# Fitting a nanobody to a PemK/MazF toxin

A site that mixes charged side chains, exposed backbone and nonpolar patches poses a chemical problem: a binder must cover the oily parts while giving partners to the polar groups it strips of water. Here that site lay on a bacterial PemK/MazF family toxin from a type II toxin-antitoxin system.

Target sequence: MKRGEVRWHTFKPPDKQRPVVILTRDSVIDYMDRITIAPITTTIRDIPTEVYLTPAHGVPRVSVVSLDNITTIQKHLIGRLITVLPPEKIDEIENAICFALGIDR

Starting nanobody: AVQLQASGGGFVQPGGSLRLSCAASGFTFSDDIWNWFRQAPGKEREFVSEIRYIGDRTYYADSVKGRFTISRDNSKNTVYLQMNSLRAEDTATYYCAKYEYDEEEDVYDTYWGQGTQVTVSS

Predicted starting complex, target first:
């Protein structure tokens, strides 16, 4: 598991699944019980805190990473790899995080 | 309701081959994601392989890469797992599963098939 991976998240019994992007830095993932993620949703608001993804990026559907909904989830609820995002998408996500949290660069 | 029926399991010697099938009934397979999982006695269920309709992408667990091939026949609404070079550690109950997108909840629901037993022994 590494930062910038898209993985399945099981969040409601019995078997509700949603794609999430791993945001926790690589150096600490192995030592943590909870991982910081952003959800991927098809509910698109077209706002600066959203980053577009398409099946060409390896996600199942046209969707957005929602940086307004950053959360921390239990690591054991994070399932198998869906795709690895390219560097340009990771840059877009980082910019959207800074915007969402009001962090100047 | 989506119903999944896995079949094709059996007894085989090491180095042998089997082909598993998983047929779906109940509804369409557009935008669906098909999976194979397996569970050996005393172990947790583990991922084996995945195939997606969109992009026609396939994925494999490291333990089966190069030996197993997942494929689909859309006209029969069926997914296959070709298992070659079988080993004793491949002995398990094999399950197919389907992730079906629920637009109202913006989530994928998981539907499980009944398992089929694969036994690899000399």
């Amino acid at each position: 598991m590494k930062r910038g991976e898209v993985r399945w998240h099981t969040f409601k019994p019995p078997d509700k699944q949603r794609p999430v992007v791993i945001l926790t830095r690589d150096s600490v993932i192995d030592y943590m019980d909870r991982i910081t993620i952003a959800p991927i949703t098809t509910t698109i608001r077209d706002i600066p805190t959203e980053v577009y993804l398409t099946p060409a990026h390896g996600v199942p559907r046209v969707s957005v990473v929602s940086l307004d909904n950053i959360t921390t989830i239990q690591k054991h609820l994070i399932g198998r790899l869906i795709t690895v995002l390219p560097p340009e998408k990771i840059d877009e996500i980082e910019n959207a995080i800074c915007f969402a949290l009001g962090i100047d660069r | 309701a989506v119903q999944l029926q896995a079949s094709g399991g059996g007894f085989v010697q090491p180095g042998g081959s089997l082909r598993l099938s998983c047929a779906a009934s109940g509804f369409t397979f557009s935008d669906d994601i098909w999976n194979w999982f397996r569970q050996a006695p005393g172990k947790e269920r583990e991922f084996v392989s995945e195939i997606r309709y969109i992009g026609d992408r396939t994925y494999y667990a490291d333990s089966v890469k190069g030996r197993f091939t997942i494929s689909r026949d859309n006209s029969k609404n069926t997914v296959y797992l070709q298992m070659n070079s079988l080993r004793a550690e491949d002995t398990a109950t094999y399950y197919c599963a389907k992730y079906e997108y629920d637009e109202e909840e913006d989530v994928y629901d998981t539907y499980w098939g009944q398992g089929t037993q694969v036994t690899v022994s000399s």

Structures and binding changes alike were predicted by computer, not measured in the lab. Numbering is sequential along each chain, not by an antibody scheme. In each round a script mutated the running best, initially the starting nanobody, and only improvements were carried forward. Mutations always refer to the binder.

## Round 1: R52S/Y99Q

Predicted affinity fell with R52S/Y99Q. In CDR2, R52 had hydrogen-bonded to the backbone of target G58 and I82; serine made no lasting contact. In CDR3, Q99 still touched target W8 and bonded to Q17 and R80, but lost tyrosine's packing against those two. Either loss could have mattered.

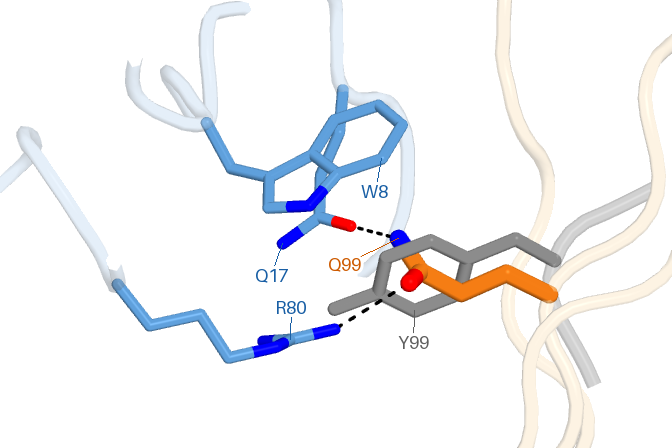
Y99Q beside target W8, Q17 and R80, with the old side chain gray, the new orange and target residues blue. The close-ups each come from a single predicted structure, whose polar contacts are dashed; the text goes by what most predictions agree on, which may be fewer bonds.

## Round 2: R52K/R57K

R52K/R57K scored below the running best. K52 kept the bond to the target backbone at G58 but not I82, while K57 lost those to P55 and A56. Charge was conserved, so arginine's reach and multiple hydrogen-bond donors probably counted.

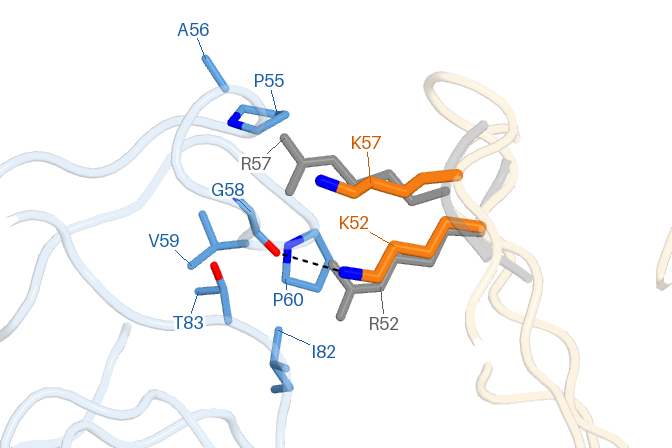
R52K/R57K near target P55, A56, G58 and I82.

## Round 3: R52L/Y108Q

With R52L/Y108Q, predicted affinity was far lower. Y108, in CDR3, had rested against target W8, P19 and P60 and paired backbones with Q17. The variant could not be placed reliably, so its contacts were unknown.

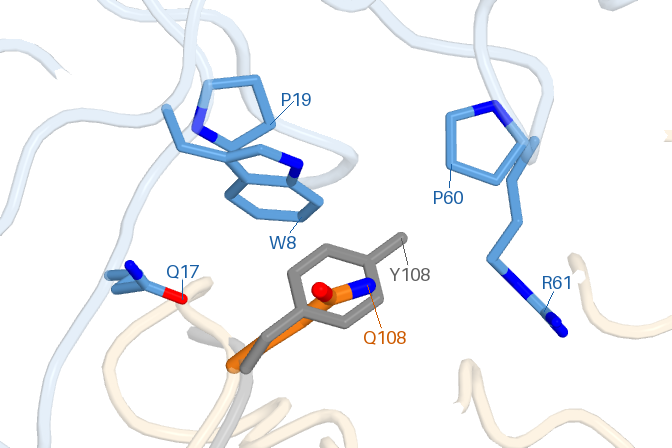
Y108Q near target W8, Q17, P19 and P60.

## Round 4: R57P/Y108R

R57P/Y108R came out far behind in the prediction. No dependable binding geometry emerged. Proline removed the hydrogen-bond donors at binder position 57, and arginine at 108 may have suited the target's nonpolar patch poorly.

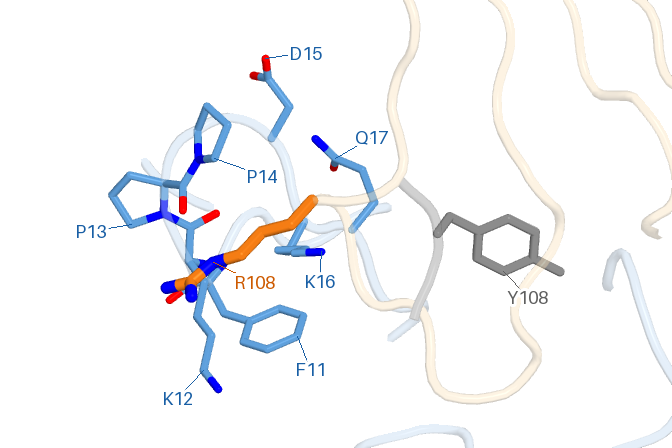
Y108R, laid onto the earlier design's pose, with target F11 through Q17.

## Round 5: Y101D/Y108V

Y101D/Y108V was much less likely to bind, by the model. The binder's Y101 had lain against target T42 and R61, hydrogen-bonding to T42. Removing two rings plausibly cost CDR3 much of its packing, though the variant's placement was uncertain.

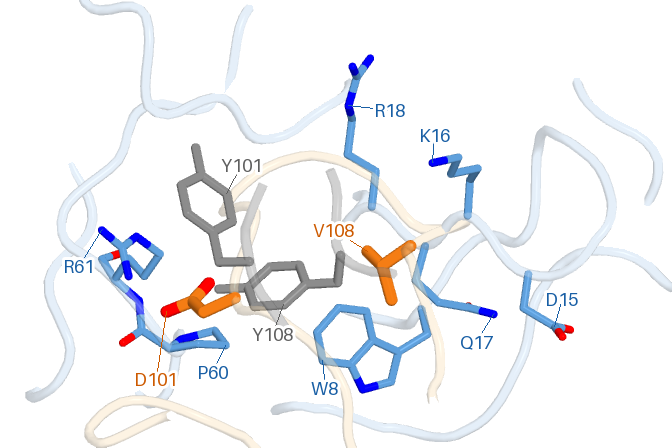
Y101D/Y108V, laid onto the earlier design's pose, near target W8, Q17, P60 and R61.

## Round 6: R52L/Y108M

R52L/Y108M scored far below the running best. Again the model found no trustworthy arrangement. Alongside L52, nonpolar methionine failed much as glutamine had, leaving the blame unresolved between the two positions.

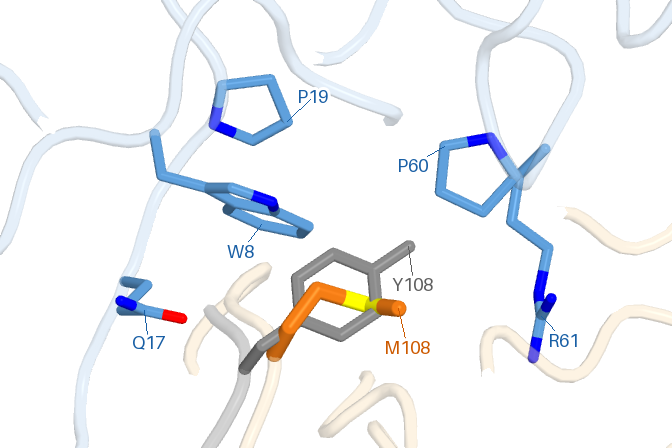
Y108M near target W8, Q17, P19 and P60.

## Round 7: E105D/V107L

E105D/V107L left predicted affinity about level. D105 preserved the salt bridge to target K16, and binder D102 gained one. L107 added target R18 to valine's contacts with F11 and K16. These extras brought no evident benefit, and the starting design remained the running best.

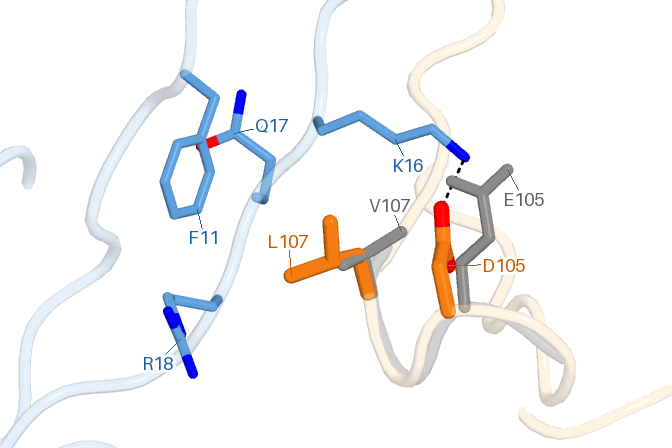
E105D/V107L beside target F11, K16 and R18.

## Round 8: D31Y/V107G

Predicted affinity rose with D31Y/V107G, which became the running best. In CDR1, Y31 replaced a salt bridge to target R61 with packing. G107 only grazed the target, giving up valine's packing on F11 and K16. Binder Y99 also lost its hold on target R80, and binder E105 its bridge to K16. The contacts did not explain the gain; perhaps glycine relaxed the loop's backbone.

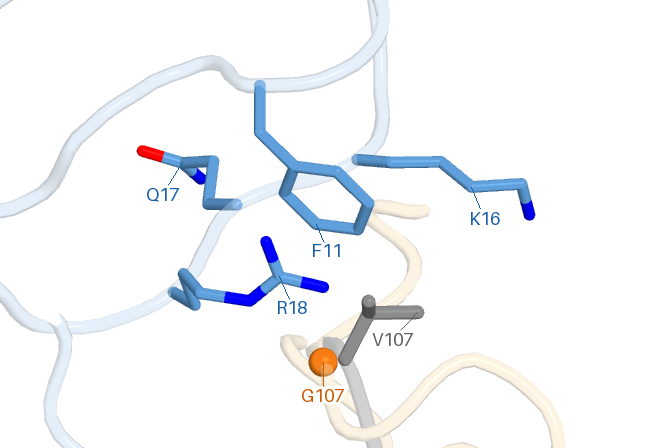
V107G beside target F11, K16, Q17 and R18.

## Round 9: R57F/Y59E

R57F/Y59E came out behind in the prediction. Phenylalanine could not reproduce arginine's hydrogen bond to the backbone of target P55 and merely brushed I82. E59 lost tyrosine's light touch on target G58. CDR2 seemed less well attached.

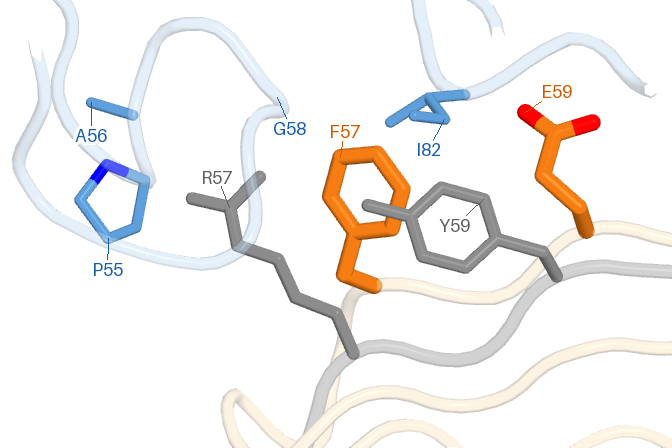
R57F/Y59E near target P55, G58 and I82.

## Round 10: D109N/T110N

With D109N/T110N, predicted affinity fell sharply. N109 traded a salt bridge to target K16 for a hydrogen bond and packing. N110 retained backbone pairing with target D15 but lost threonine's other contacts with D15 and Q17. Lost charge, lost fit or both may have been responsible.

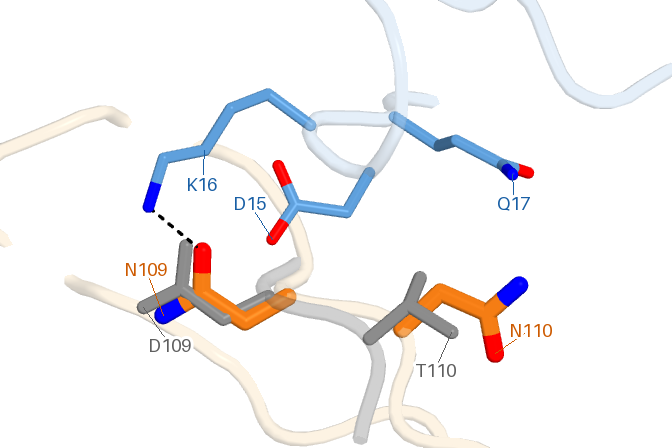
D109N/T110N beside target D15, K16 and Q17.

## Round 11: Y31D/R52W

Y31D/R52W scored above the running best and replaced it. D31 restored the salt bridge to target R61. W52 exchanged arginine's hydrogen bonds for packing across target G58, V59, P60 and I82. Binder Y59 engaged I82 too, while I54 and R57 let go of target P55. A broad indole plausibly suited this nonpolar surface, though its effect was not isolated.

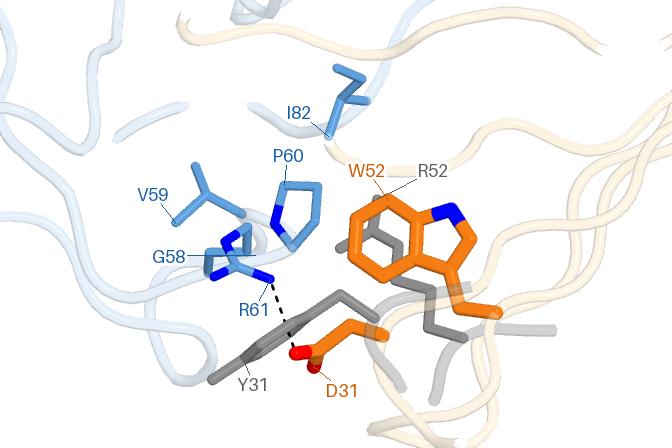
Y31D/R52W against target G58, V59, P60, R61 and I82.

## Round 12: Y101F/Y108L

Y101F/Y108L roughly tied in the prediction and was not kept. F101 lost the hydrogen bond to target T42 but added packing on P60. L108 still met target W8 and paired backbones with Q17, while salt bridges shifted elsewhere. A ring at binder position 108 thus appeared dispensable in this background.

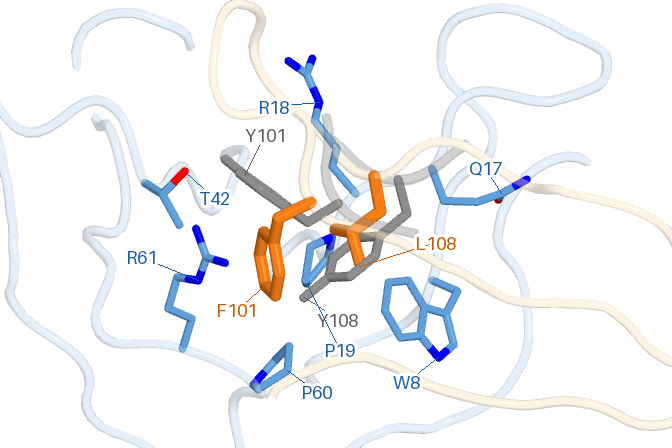
Y101F/Y108L near target W8, Q17, T42, P60 and R61.

## Round 13: R57N/T110H

Predicted affinity was far lower for R57N/T110H. N57 lost arginine's packing on target G58, and H110 kept only the backbone pairing with target D15. Binder N35 and Y59 also released target R80 and I82, respectively. Histidine may have fitted poorly where compact threonine had sat.

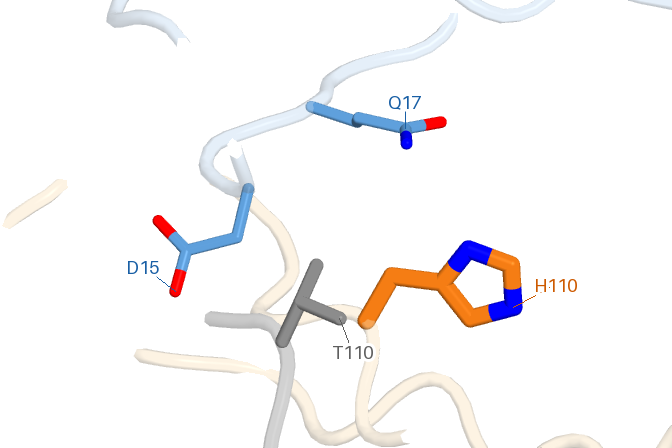
T110H beside target D15 and Q17.

## Round 14: Y101T/D106N

Y101T/D106N was less likely to bind, by the model. T101 touched and bonded to target R61 but no longer reached T42. D106 had hydrogen-bonded to target T41, T42 and T43; of those bonds, asparagine kept only the last. A carboxylate probably served this cluster of hydroxyls better.

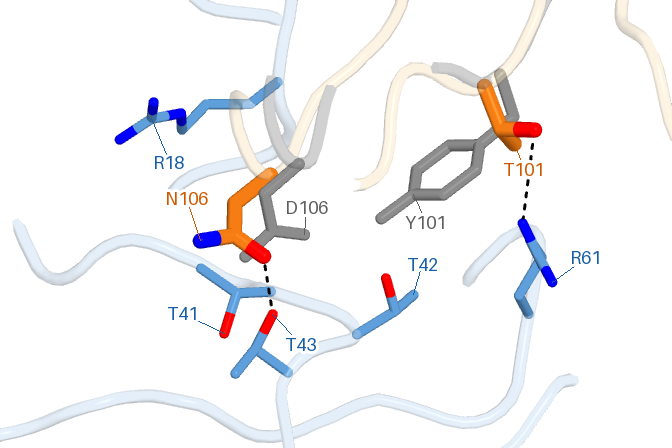
Y101T/D106N near target T41, T42, T43 and R61.

## Round 15: G55N/Y101F

G55N/Y101F came out ahead in the prediction and became the running best. N55, in CDR2, only skimmed target P55. F101 stayed against target T42 and R61 without tyrosine's hydrogen bond. Binder D102 gained a salt bridge to target K16, which may have helped, but the mutated residues' own contacts offered no clear explanation.

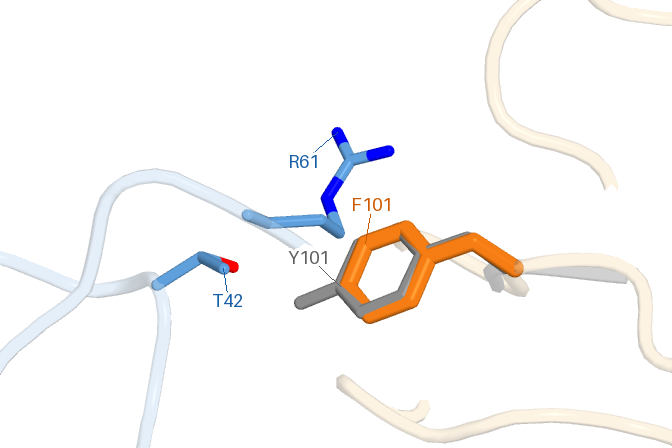
Y101F beside target T42 and R61.

## Round 16: D106E/T110H

D106E/T110H scored far below the running best. E106 bonded extensively to target T41, T42 and T43, but H110 lost threonine's hydrogen bond and packing with target D15. Binder N35 again released target R80. The recurring pattern suggested that T110 mattered, although it was never changed alone.

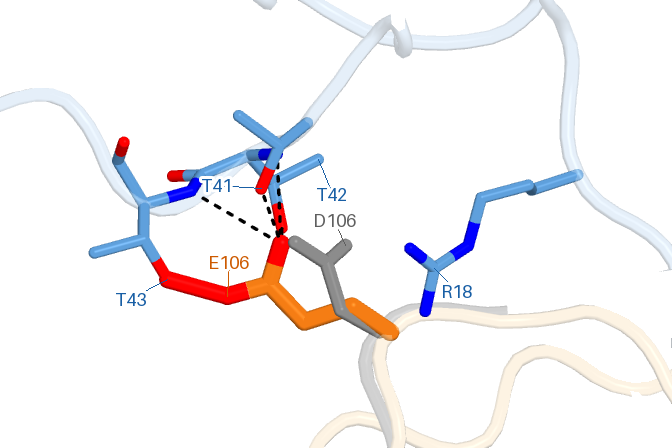
D106E beside target R18, T41, T42 and T43.

## Round 17: W52R/G107H

Predicted affinity fell steeply with W52R/G107H. R52 recovered its bonds to the backbone of target G58 and I82, but tryptophan's broad packing vanished, as did binder Y59's hold on I82. H107 pressed against target F11 and K16, possibly at the expense of a loop shape that glycine allowed.

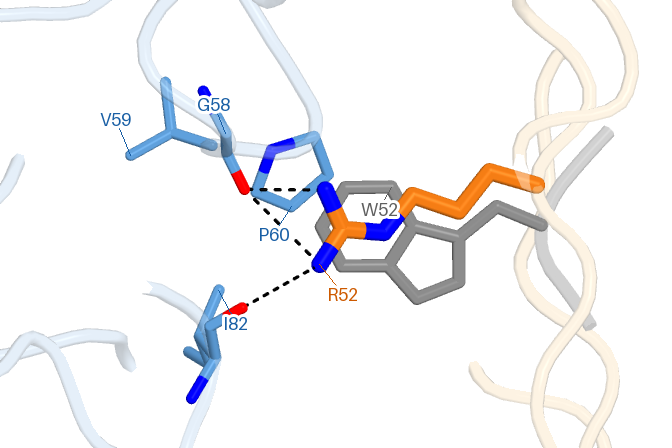
W52R against target G58, V59, P60 and I82.

## Round 18: Y99F/G107S

For Y99F/G107S, predicted affinity was lower. F99 packed against target W8, Q17 and R80 but, lacking a hydroxyl, lost the hydrogen bonds to the latter two. S107 settled against target F11. Either the missing hydroxyl or reduced backbone freedom could have explained the decline.

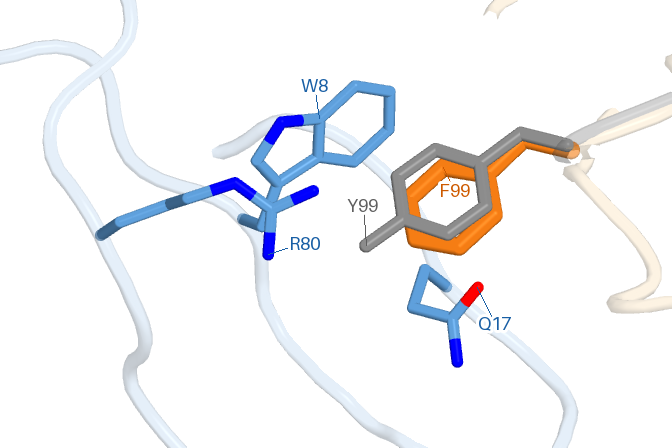
Y99F beside target W8, Q17 and R80.

## Round 19: F101Y/E103Q

F101Y/E103Q scored about even with the running best and was not adopted. Y101 regained its hydrogen bond to target T42, while Q103 lost a marginal contact with target R61. Unless the effects cancelled, neither interaction seemed to count for much.

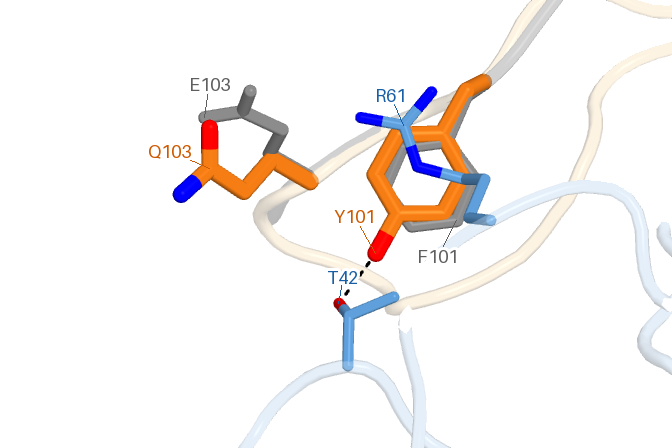
F101Y/E103Q near target T42 and R61.

## What the target asked of a binder

The overall best design came from round 15. It carried R52W/G55N/Y101F/V107G, with a confidently modelled interface and far higher predicted affinity than the start.

Final sequence: AVQLQASGGGFVQPGGSLRLSCAASGFTFSDDIWNWFRQAPGKEREFVSEIWYINDRTYYADSVKGRFTISRDNSKNTVYLQMNSLRAEDTATYYCAKYEFDEEEDGYDTYWGQGTQVTVSS

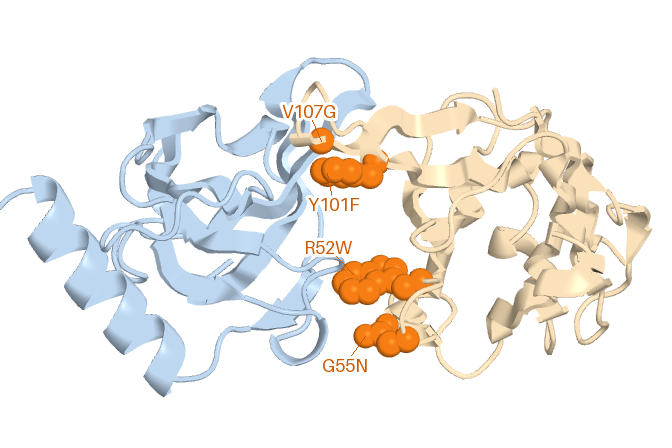
The final complex, target pale blue and binder pale orange, with side chains that differ from the start as orange spheres.

Because mutations came in pairs, single-position preferences remained inferences. The predictions favored nonpolar cover for target W8, V59, P60 and I82, supplied by binder W52, I33, Y59 and Y108, with leucine tolerated at 108 in one background. They also favored either phenylalanine or tyrosine at binder position 101, against target T42 and R61, and glycine at binder position 107.

Around that core, the favored design matched polar groups. Binder D31 met target R61; binder N35, E50 and Y99 held target R80; and binder D102, E105 and D109 paired with target K16 or K12. The binder's D106 carboxylate engaged the target's threonine cluster, and its compact T110 fitted against target D15.

The predictions argued against enlarging binder G107 or T110, neutralizing D106 or D109, removing the Y99 hydroxyl, putting small polar residues at 101 or giving up W52. Glutamine, arginine, valine and methionine at 108 all accompanied large predicted losses. Extra contacts alone were no guarantee of higher predicted affinity.